# Minibinder variants against a DUF86 domain-containing protein from Pseudonocardiaceae

Target sequence: MKRATPERLRDILEAANTAAQIRPSSRHEFDADLKAQLALTRLVEIIGEAANHVAPTVQQANSDVPWRAIIGMRHRITHGYFEMDLNALWQVLTVDLPEVLPRIEQILAEISAASAGHRADGRCAQEE

Starting binder sequence: MKLTKKDKKILRAFEKAKKELERKIREAKEKGKHQLAETYYKLLLSETEKLEEEFIKSIKEEQQ

This is the structural model for those sequences.
Amino acid sequence: MKRATPERLRDILEAANTAAQIRPSSRHEFDADLKAQLALTRLVEIIGEAANHVAPTVQQANSDVPWRAIIGMRHRITHGYFEMDLNALWQVLTVDLPEVLPRIEQILAEISAASAGHRADGRCAQEE
Amino acid sequence: MKLTKKDKKILRAFEKAKKELERKIREAKEKGKHQLAETYYKLLLSETEKLEEEFIKSIKEEQQ
Repeated sequence: MKRATPERLRDILEAANTAAQIRPSSRHEFDADLKAQLALTRLVEIIGEAANHVAPTVQQANSDVPWRAIIGMRHRITHGYFEMDLNALWQVLTVDLPEVLPRIEQILAEISAASAGHRADGRCAQEE
Repeated sequence: MKLTKKDKKILRAFEKAKKELERKIREAKEKGKHQLAETYYKLLLSETEKLEEEFIKSIKEEQQ
């Protein structure tokens, strides 16, 4: 069963929020924390998978978002199953994701507003 | 974030499963059974995802 594009965008935002909550505050702490490294790698994978399932028409309409880079983030980070590139993971978490997330929020808001606008007005129009 | 005793047990079990699945993947490829190798690879991905998700839970429990 297929999740709709708004749900995929929400999945991206939710996973990114969880990643921000989990990430150690310093690079030094991050380097020493295998548990966090593995958890954060999974969250980046979840984000890439969700981005891959955003409708192609939405991706094309919002080409200022680097969809291919987001979808492929896991390939920058993992070489083999436990050979994590910690520099890449840290870069994704502290630079790349924070740079794109505000635009993802805007796209979700725009899609949600367009759906609400098709219902004629903002009242419960079923009754007076 | 430190590994608890539970975390260490989970990680050791995962490392054992990983080594076995990697061996099965190599053996299948050497025999030209590439569909079987792909099946084992998907199992390894599933095991890796389980480990990673367990650690998401473990961290969230410790941050409460």

Every structure and binding outcome described here was computed, and none was measured.

## Around the target's Arg42 and Tyr81

The first variant changed binder glutamate 53 to aspartate and glutamate 62 to glutamine, both in helix 2. They had formed salt bridges with target Arg42 and Lys35, respectively. Predicted affinity came out ahead of the starting design. Asp53 kept its bridge without packing against Arg42, while Gln62 hydrogen-bonded to Lys35, suggesting that a neutral partner sufficed there. Neither change could be credited alone, and both entered the working design.

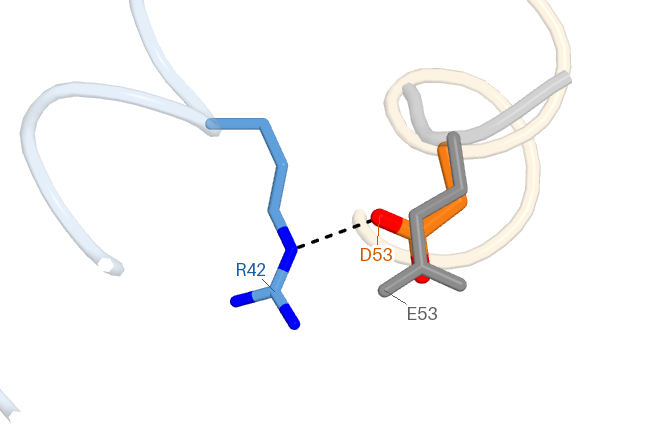
Glutamate 53 to aspartate beside target Arg42, with the old side chain gray, the new one orange and the target blue. These views use one predicted model apiece and draw its polar contacts as dashes; some don't hold up in repeat predictions, and the text doesn't count them.

Next came lysine 18 to valine in helix 1 and lysine 60 to asparagine in helix 2. The lysines had rested against target Tyr81 and Thr18, respectively. This variant was probably far looser than the working design, and no reliable binding arrangement emerged. Both replacements were shorter and less favorable in a helix, so either lost reach or lost stability could have contributed.

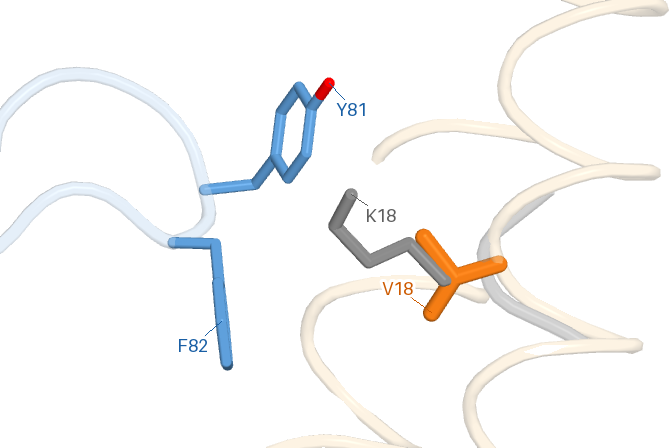
Lysine 18 to valine near target Tyr81 and Phe82, with the variant overlaid on the earlier design's pose.

Binder leucine 45 to tyrosine was paired with aspartate 53 to tyrosine. Leu45 had touched target Tyr81, and Asp53 had bridged to target Arg42. The variant was predicted to bind much worse than the working design and could not be placed with confidence. The bulky rings may have crowded the interface, and Tyr53 had no charge to offer the arginine.

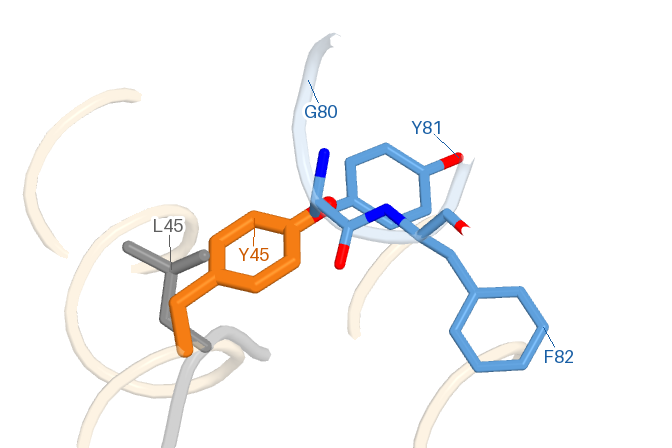
Leucine 45 to tyrosine near target Gly80, Tyr81 and Phe82, superimposed on the earlier design's pose.

Another variant changed phenylalanine 14 to leucine and glutamate 49 to aspartate. Phe14 had lain against target Phe82, and Glu49 had bridged to target Arg42 near the like-charged target Glu45. The prediction was a loss of affinity. Asp49 kept the same partners, but Leu14 only grazed target Leu38, and binder Glu22 lost its hydrogen bond to target Tyr81. Poorer packing around the target's aromatic loop was one possible cause.

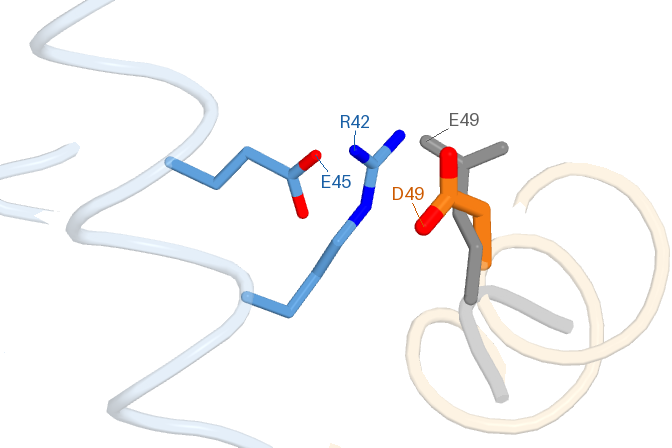
Glutamate 49 to aspartate beside target Arg42 and Glu45.

## The binder's N-terminus and helix 2

Leucine 3 to isoleucine, in the binder's opening loop, accompanied glutamate 52 to serine. Leu3 had touched target Lys35, while Glu52 had lain on target Leu38 and Arg42, close to the negative Glu45. Modelled affinity came out about even with the working design. Ile3 shifted to target Asp33, and Ser52 kept its packing and hydrogen-bonded to the Leu38 backbone. Removing the charge repulsion and gaining contacts with target Leu34 may have offset losses at target Tyr81 and Phe82. The working design stayed unchanged.

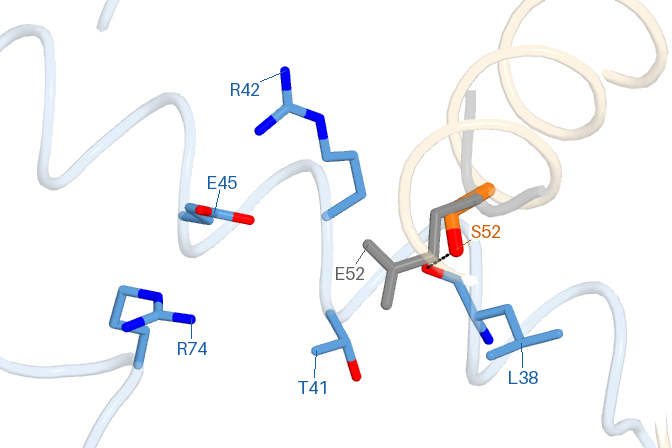
Glutamate 52 to serine among target Leu38, Thr41, Arg42, Glu45 and Arg74.

The next changes were aspartate 7 to glutamate and isoleucine 56 to phenylalanine. Asp7, in helix 1, had formed a salt bridge with target Lys35, and Ile56 had nestled against target Ala39, Arg42 and Leu43. Binding was probably far looser, with no dependable model of the complex. A ring may not have fitted the space at position 56, though lengthening the acid could also have disturbed its bridge.

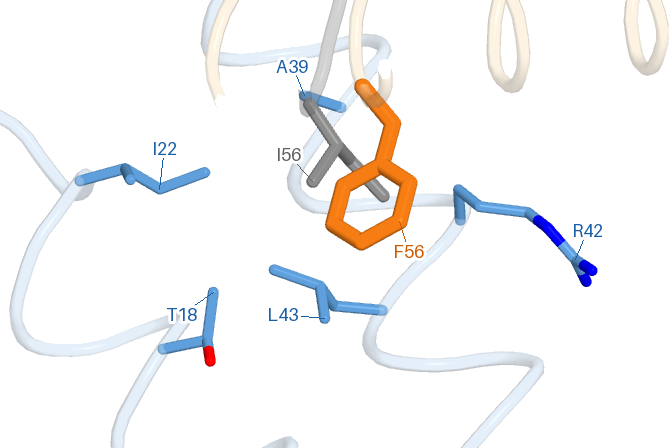
Isoleucine 56 to phenylalanine among target Thr18, Ile22, Ala39, Arg42 and Leu43.

Binder tyrosine 41 to isoleucine came with glutamate 52 to proline. Tyr41 had only brushed target Gly80 and Tyr81, whereas Glu52 had leaned on target Leu38 and Arg42. The variant was expected to bind much worse than the working design, and its placement was uncertain. Proline lacks the backbone hydrogen that a helix needs, so distortion of helix 2 seemed the likelier cause.

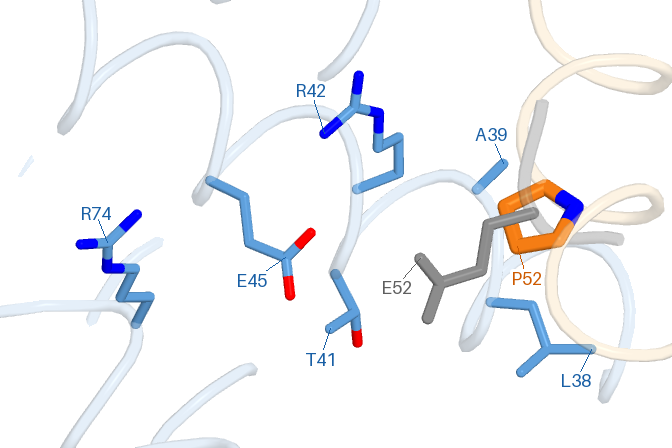
Glutamate 52 to proline near target Leu38, Ala39, Thr41, Arg42 and Glu45.

Leucine 3 to phenylalanine was then combined with glutamate 52 to glutamine. The old residues had touched target Lys35 and the target's Leu38–Arg42 patch, respectively. The result was a predicted gain in affinity. Phe3 covered target Leu34 as well as Lys35, and Gln52 kept glutamate's packing without placing a negative charge near target Glu45. Either effect could have helped, and both changes joined the working design.

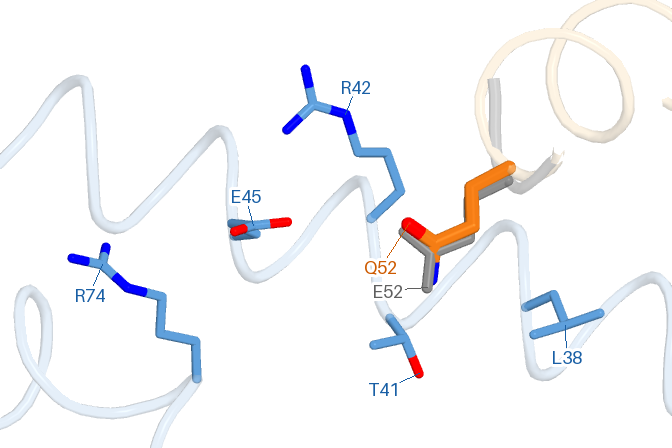
Glutamate 52 to glutamine among target Leu38, Thr41, Arg42, Glu45 and Arg74.

## Around the target's Lys35 and Phe82

The following variant changed leucine 51 to phenylalanine and isoleucine 59 to lysine. Leu51 had made only slight contact with target Leu38 and Phe82, while Ile59 had sat against target Ile22, Lys35 and Ala36. Predicted affinity fell far behind the working design, and no convincing complex was found. Lys59 would have brought a positive charge onto a largely nonpolar patch beside Lys35, although crowding by Phe51 could not be excluded.

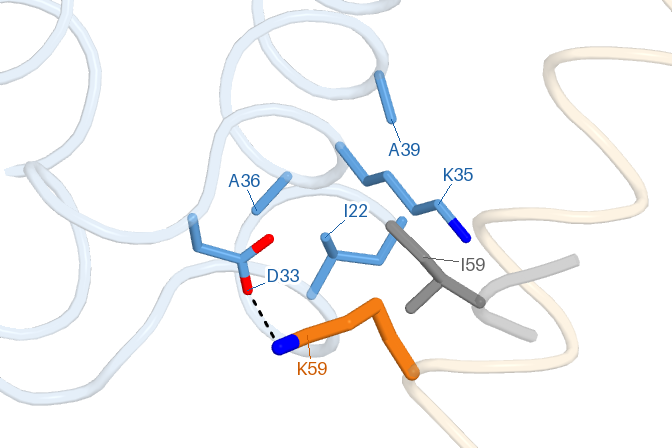
Isoleucine 59 to lysine near target Ile22, Asp33, Lys35, Ala36 and Ala39.

Phenylalanine 3 to glutamine was tried with serine 58 to tyrosine. Phe3 had covered target Leu34 and Lys35, and Ser58 had hydrogen-bonded to that lysine. This variant was probably much looser. Gln3 made no lasting target contact, Tyr58 packed against Lys35 without the hydrogen bond, and several binder contacts with target Tyr81 and Phe82 rearranged. Losing both nonpolar cover and a polar partner around Lys35 may have been responsible.

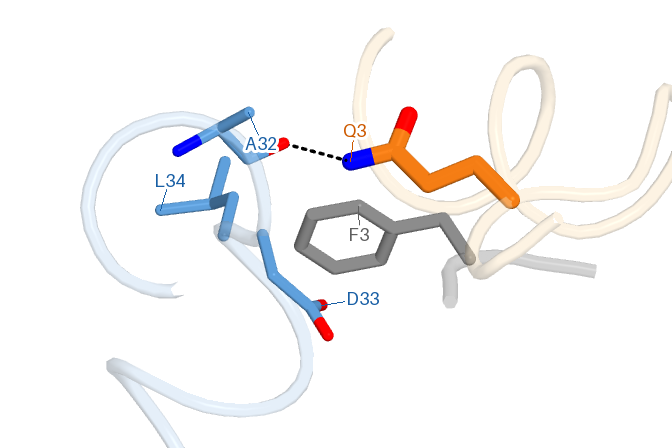
Phenylalanine 3 to glutamine near target Ala32, Asp33 and Leu34, with the old binder overlaid on the new pose.

Next were leucine 44 to alanine and isoleucine 59 to valine. Leu44 had rested on target Tyr81, and Ile59 on target Ile22, Lys35 and Ala36. The variant was computed to bind far worse than the working design. It docked differently, with Ala44 against target Lys35 and Ala39 and Val59 lacking a steady partner. Trimming nonpolar side chains at distant points on helix 2 may have removed the anchors that set its position.

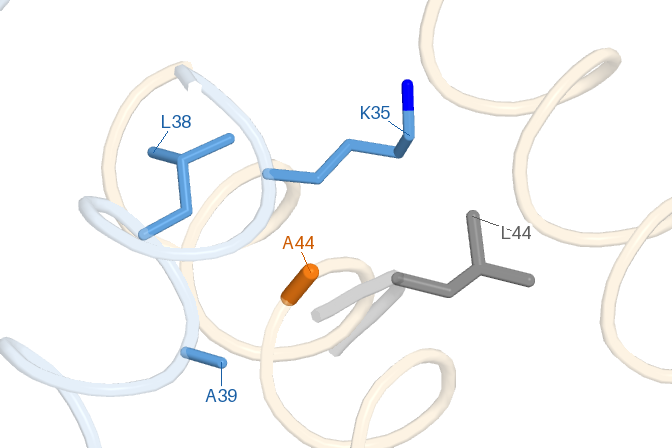
Leucine 44 to alanine near target Lys35, Leu38 and Ala39, with the old binder superimposed on the new pose.

Phenylalanine 14 to leucine returned, now with leucine 44 to phenylalanine. The original residues had touched target Phe82 and Tyr81, respectively. A large loss of affinity was predicted. Phe44 moved onto Phe82, Leu14 again only grazed target Leu38, and binder Lys18 and Glu22 lost interactions with Tyr81. Moving the ring to position 44 apparently failed to reproduce the original fit around this loop.

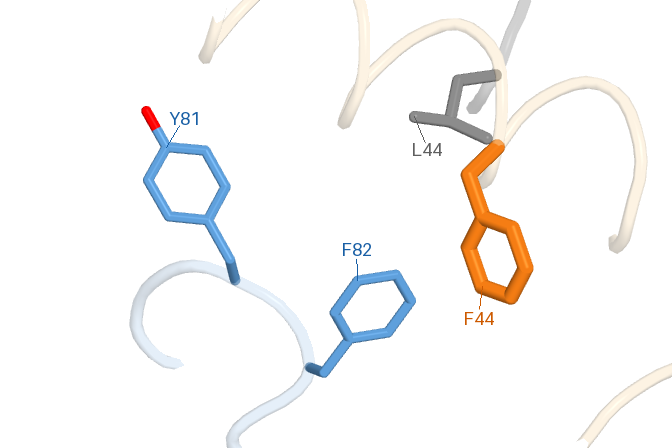
Leucine 44 to phenylalanine beside target Tyr81 and Phe82.

Another variant changed phenylalanine 3 to methionine and lysine 18 to tyrosine. Phe3 had touched target Leu34 and Lys35, and Lys18 had touched target Tyr81. Expected affinity came out roughly level with the working design. Met3 retained only Lys35, while Tyr18 reached both Tyr81 and target Phe82, and binder Glu22 lost contact with Tyr81. Gains and losses may have cancelled, and neither change was kept.

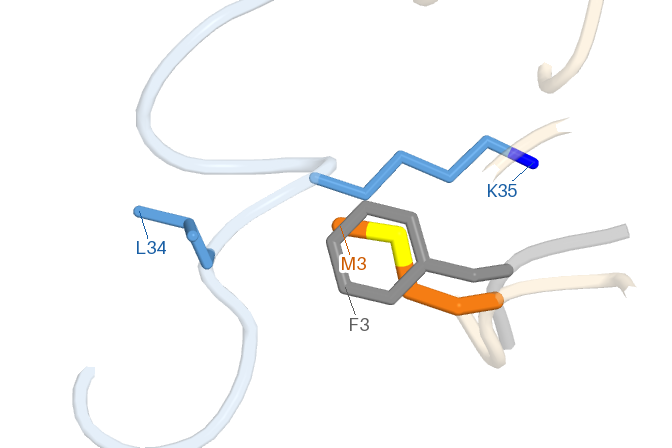
Phenylalanine 3 to methionine beside target Leu34 and Lys35.

## Along the binder's helix 2

Leucine 44 to isoleucine was paired with threonine 48 to isoleucine. Leu44 had packed against target Tyr81, and Thr48 had hydrogen-bonded to its backbone. Binding was probably far looser than in the working design. The binder adopted another orientation, in which neither isoleucine held a stable contact. Losing the hydroxyl and altering the branching at position 44 plausibly undid the grip on Tyr81.

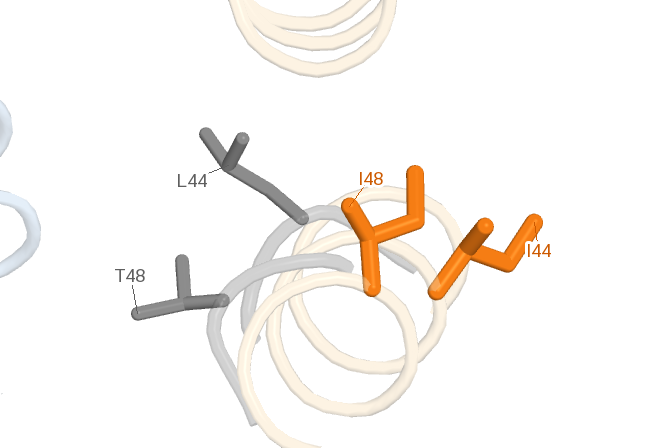
Leucine 44 to isoleucine and threonine 48 to isoleucine, with the old binder overlaid on the new pose and no target residue near enough to draw.

Isoleucine 56 to threonine came next, with isoleucine 59 to valine. Ile56 had contacted target Ala39, Arg42 and Leu43, and Ile59 had contacted target Ile22, Lys35 and Ala36. The variant was predicted to bind much worse. Thr56 lost Arg42 and Val59 lost Ala36, although new contacts appeared elsewhere. The smaller side chains probably left this surface underfilled.

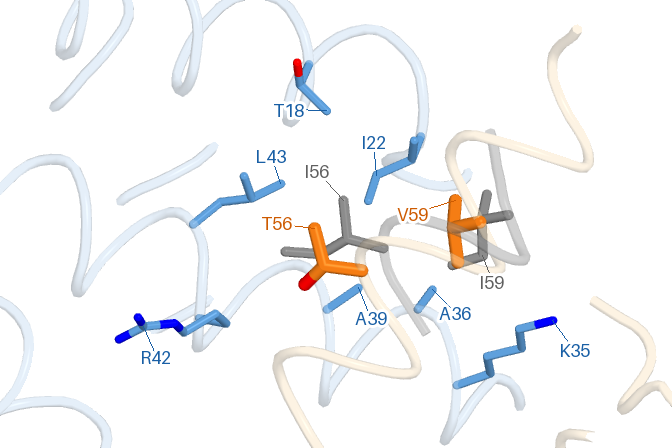
Isoleucine 56 to threonine and isoleucine 59 to valine against target Ile22, Lys35, Ala36, Ala39, Arg42 and Leu43.

Glutamine 52 to methionine accompanied isoleucine 59 to glutamate. Gln52 had lain on target Leu38 and Arg42, and Ile59 on the target's Ile22–Lys35–Ala36 patch. Modelled affinity dropped sharply. Met52 added a contact with target Thr41, but Glu59 lost Ala36 and sat near the like-charged target Asp33. Binder Gln63 also lost its hydrogen bond to target Gln21. The acid on a nonpolar patch was the likelier cause.

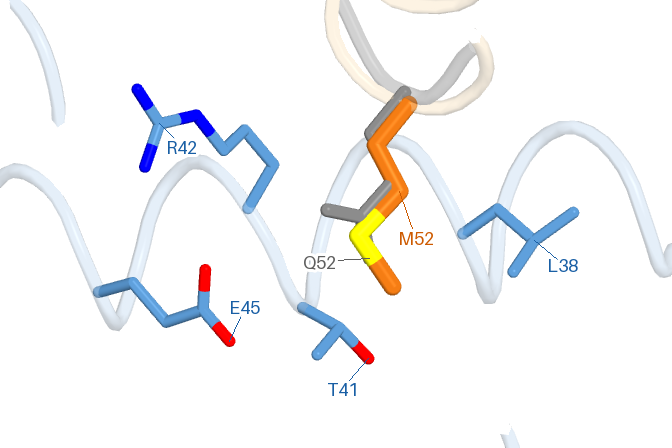
Glutamine 52 to methionine among target Leu38, Thr41, Arg42 and Glu45.

Aspartate 53 to glutamate was combined with glutamine 63 to methionine. Asp53 had bridged to target Arg42, and Gln63 had hydrogen-bonded to the backbone of target Gln21. Computed affinity came out about even with the working design. Glu53 kept the bridge and packed against Arg42, while Met63 traded the hydrogen bond for packing on Gln21. Either acid appeared adequate at position 53, and neither change was adopted.

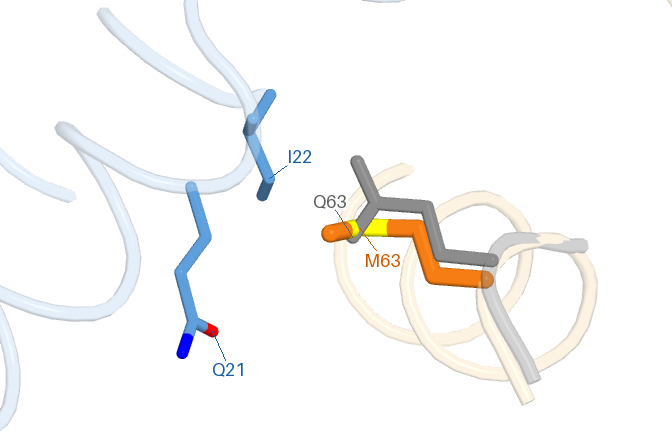
Glutamine 63 to methionine beside target Gln21 and Ile22.

## What the target wants from a binder

The best design carried leucine 3 to phenylalanine, glutamate 52 to glutamine, glutamate 53 to aspartate and glutamate 62 to glutamine. It was predicted to bind far better than the starting design, with a confidently modelled interface.

Final binder sequence: MKFTKKDKKILRAFEKAKKELERKIREAKEKGKHQLAETYYKLLLSETEKLQDEFIKSIKEQQQ

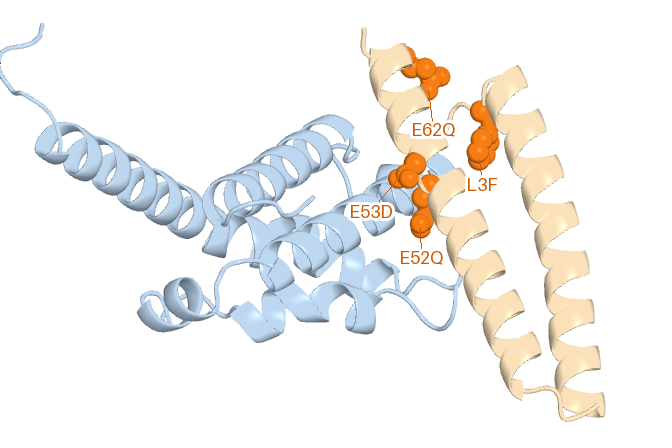
The final complex, with the target pale blue, the binder pale orange and side chains that differed from the start as orange spheres.

Because changes came in pairs, preferences at single positions remained inferences. The predictions favored closely fitted nonpolar side chains on helix 2: Ile56 against target Ala39, Arg42 and Leu43, Ile59 against target Ile22, Lys35 and Ala36, and Leu44 against target Tyr81. Every variant that altered one of these fared far worse. Around the target's Tyr81–Phe82 loop, they also favored keeping binder Phe14, Leu45 and the hydroxyl of Thr48, with a long or aromatic residue at position 18.

Target Arg42 was best served by acids at binder positions 49 and 53, with a neutral polar residue at 52, near target Glu45. Around target Lys35, the favored binder residues were a nonpolar one at position 3, the acidic Asp7, and the hydrogen-bonding Ser58 and Gln62. The predictions argued against either charge at position 59, smaller side chains at 44, 56 or 59, added rings at 44, 45, 53 or 56, and proline within helix 2.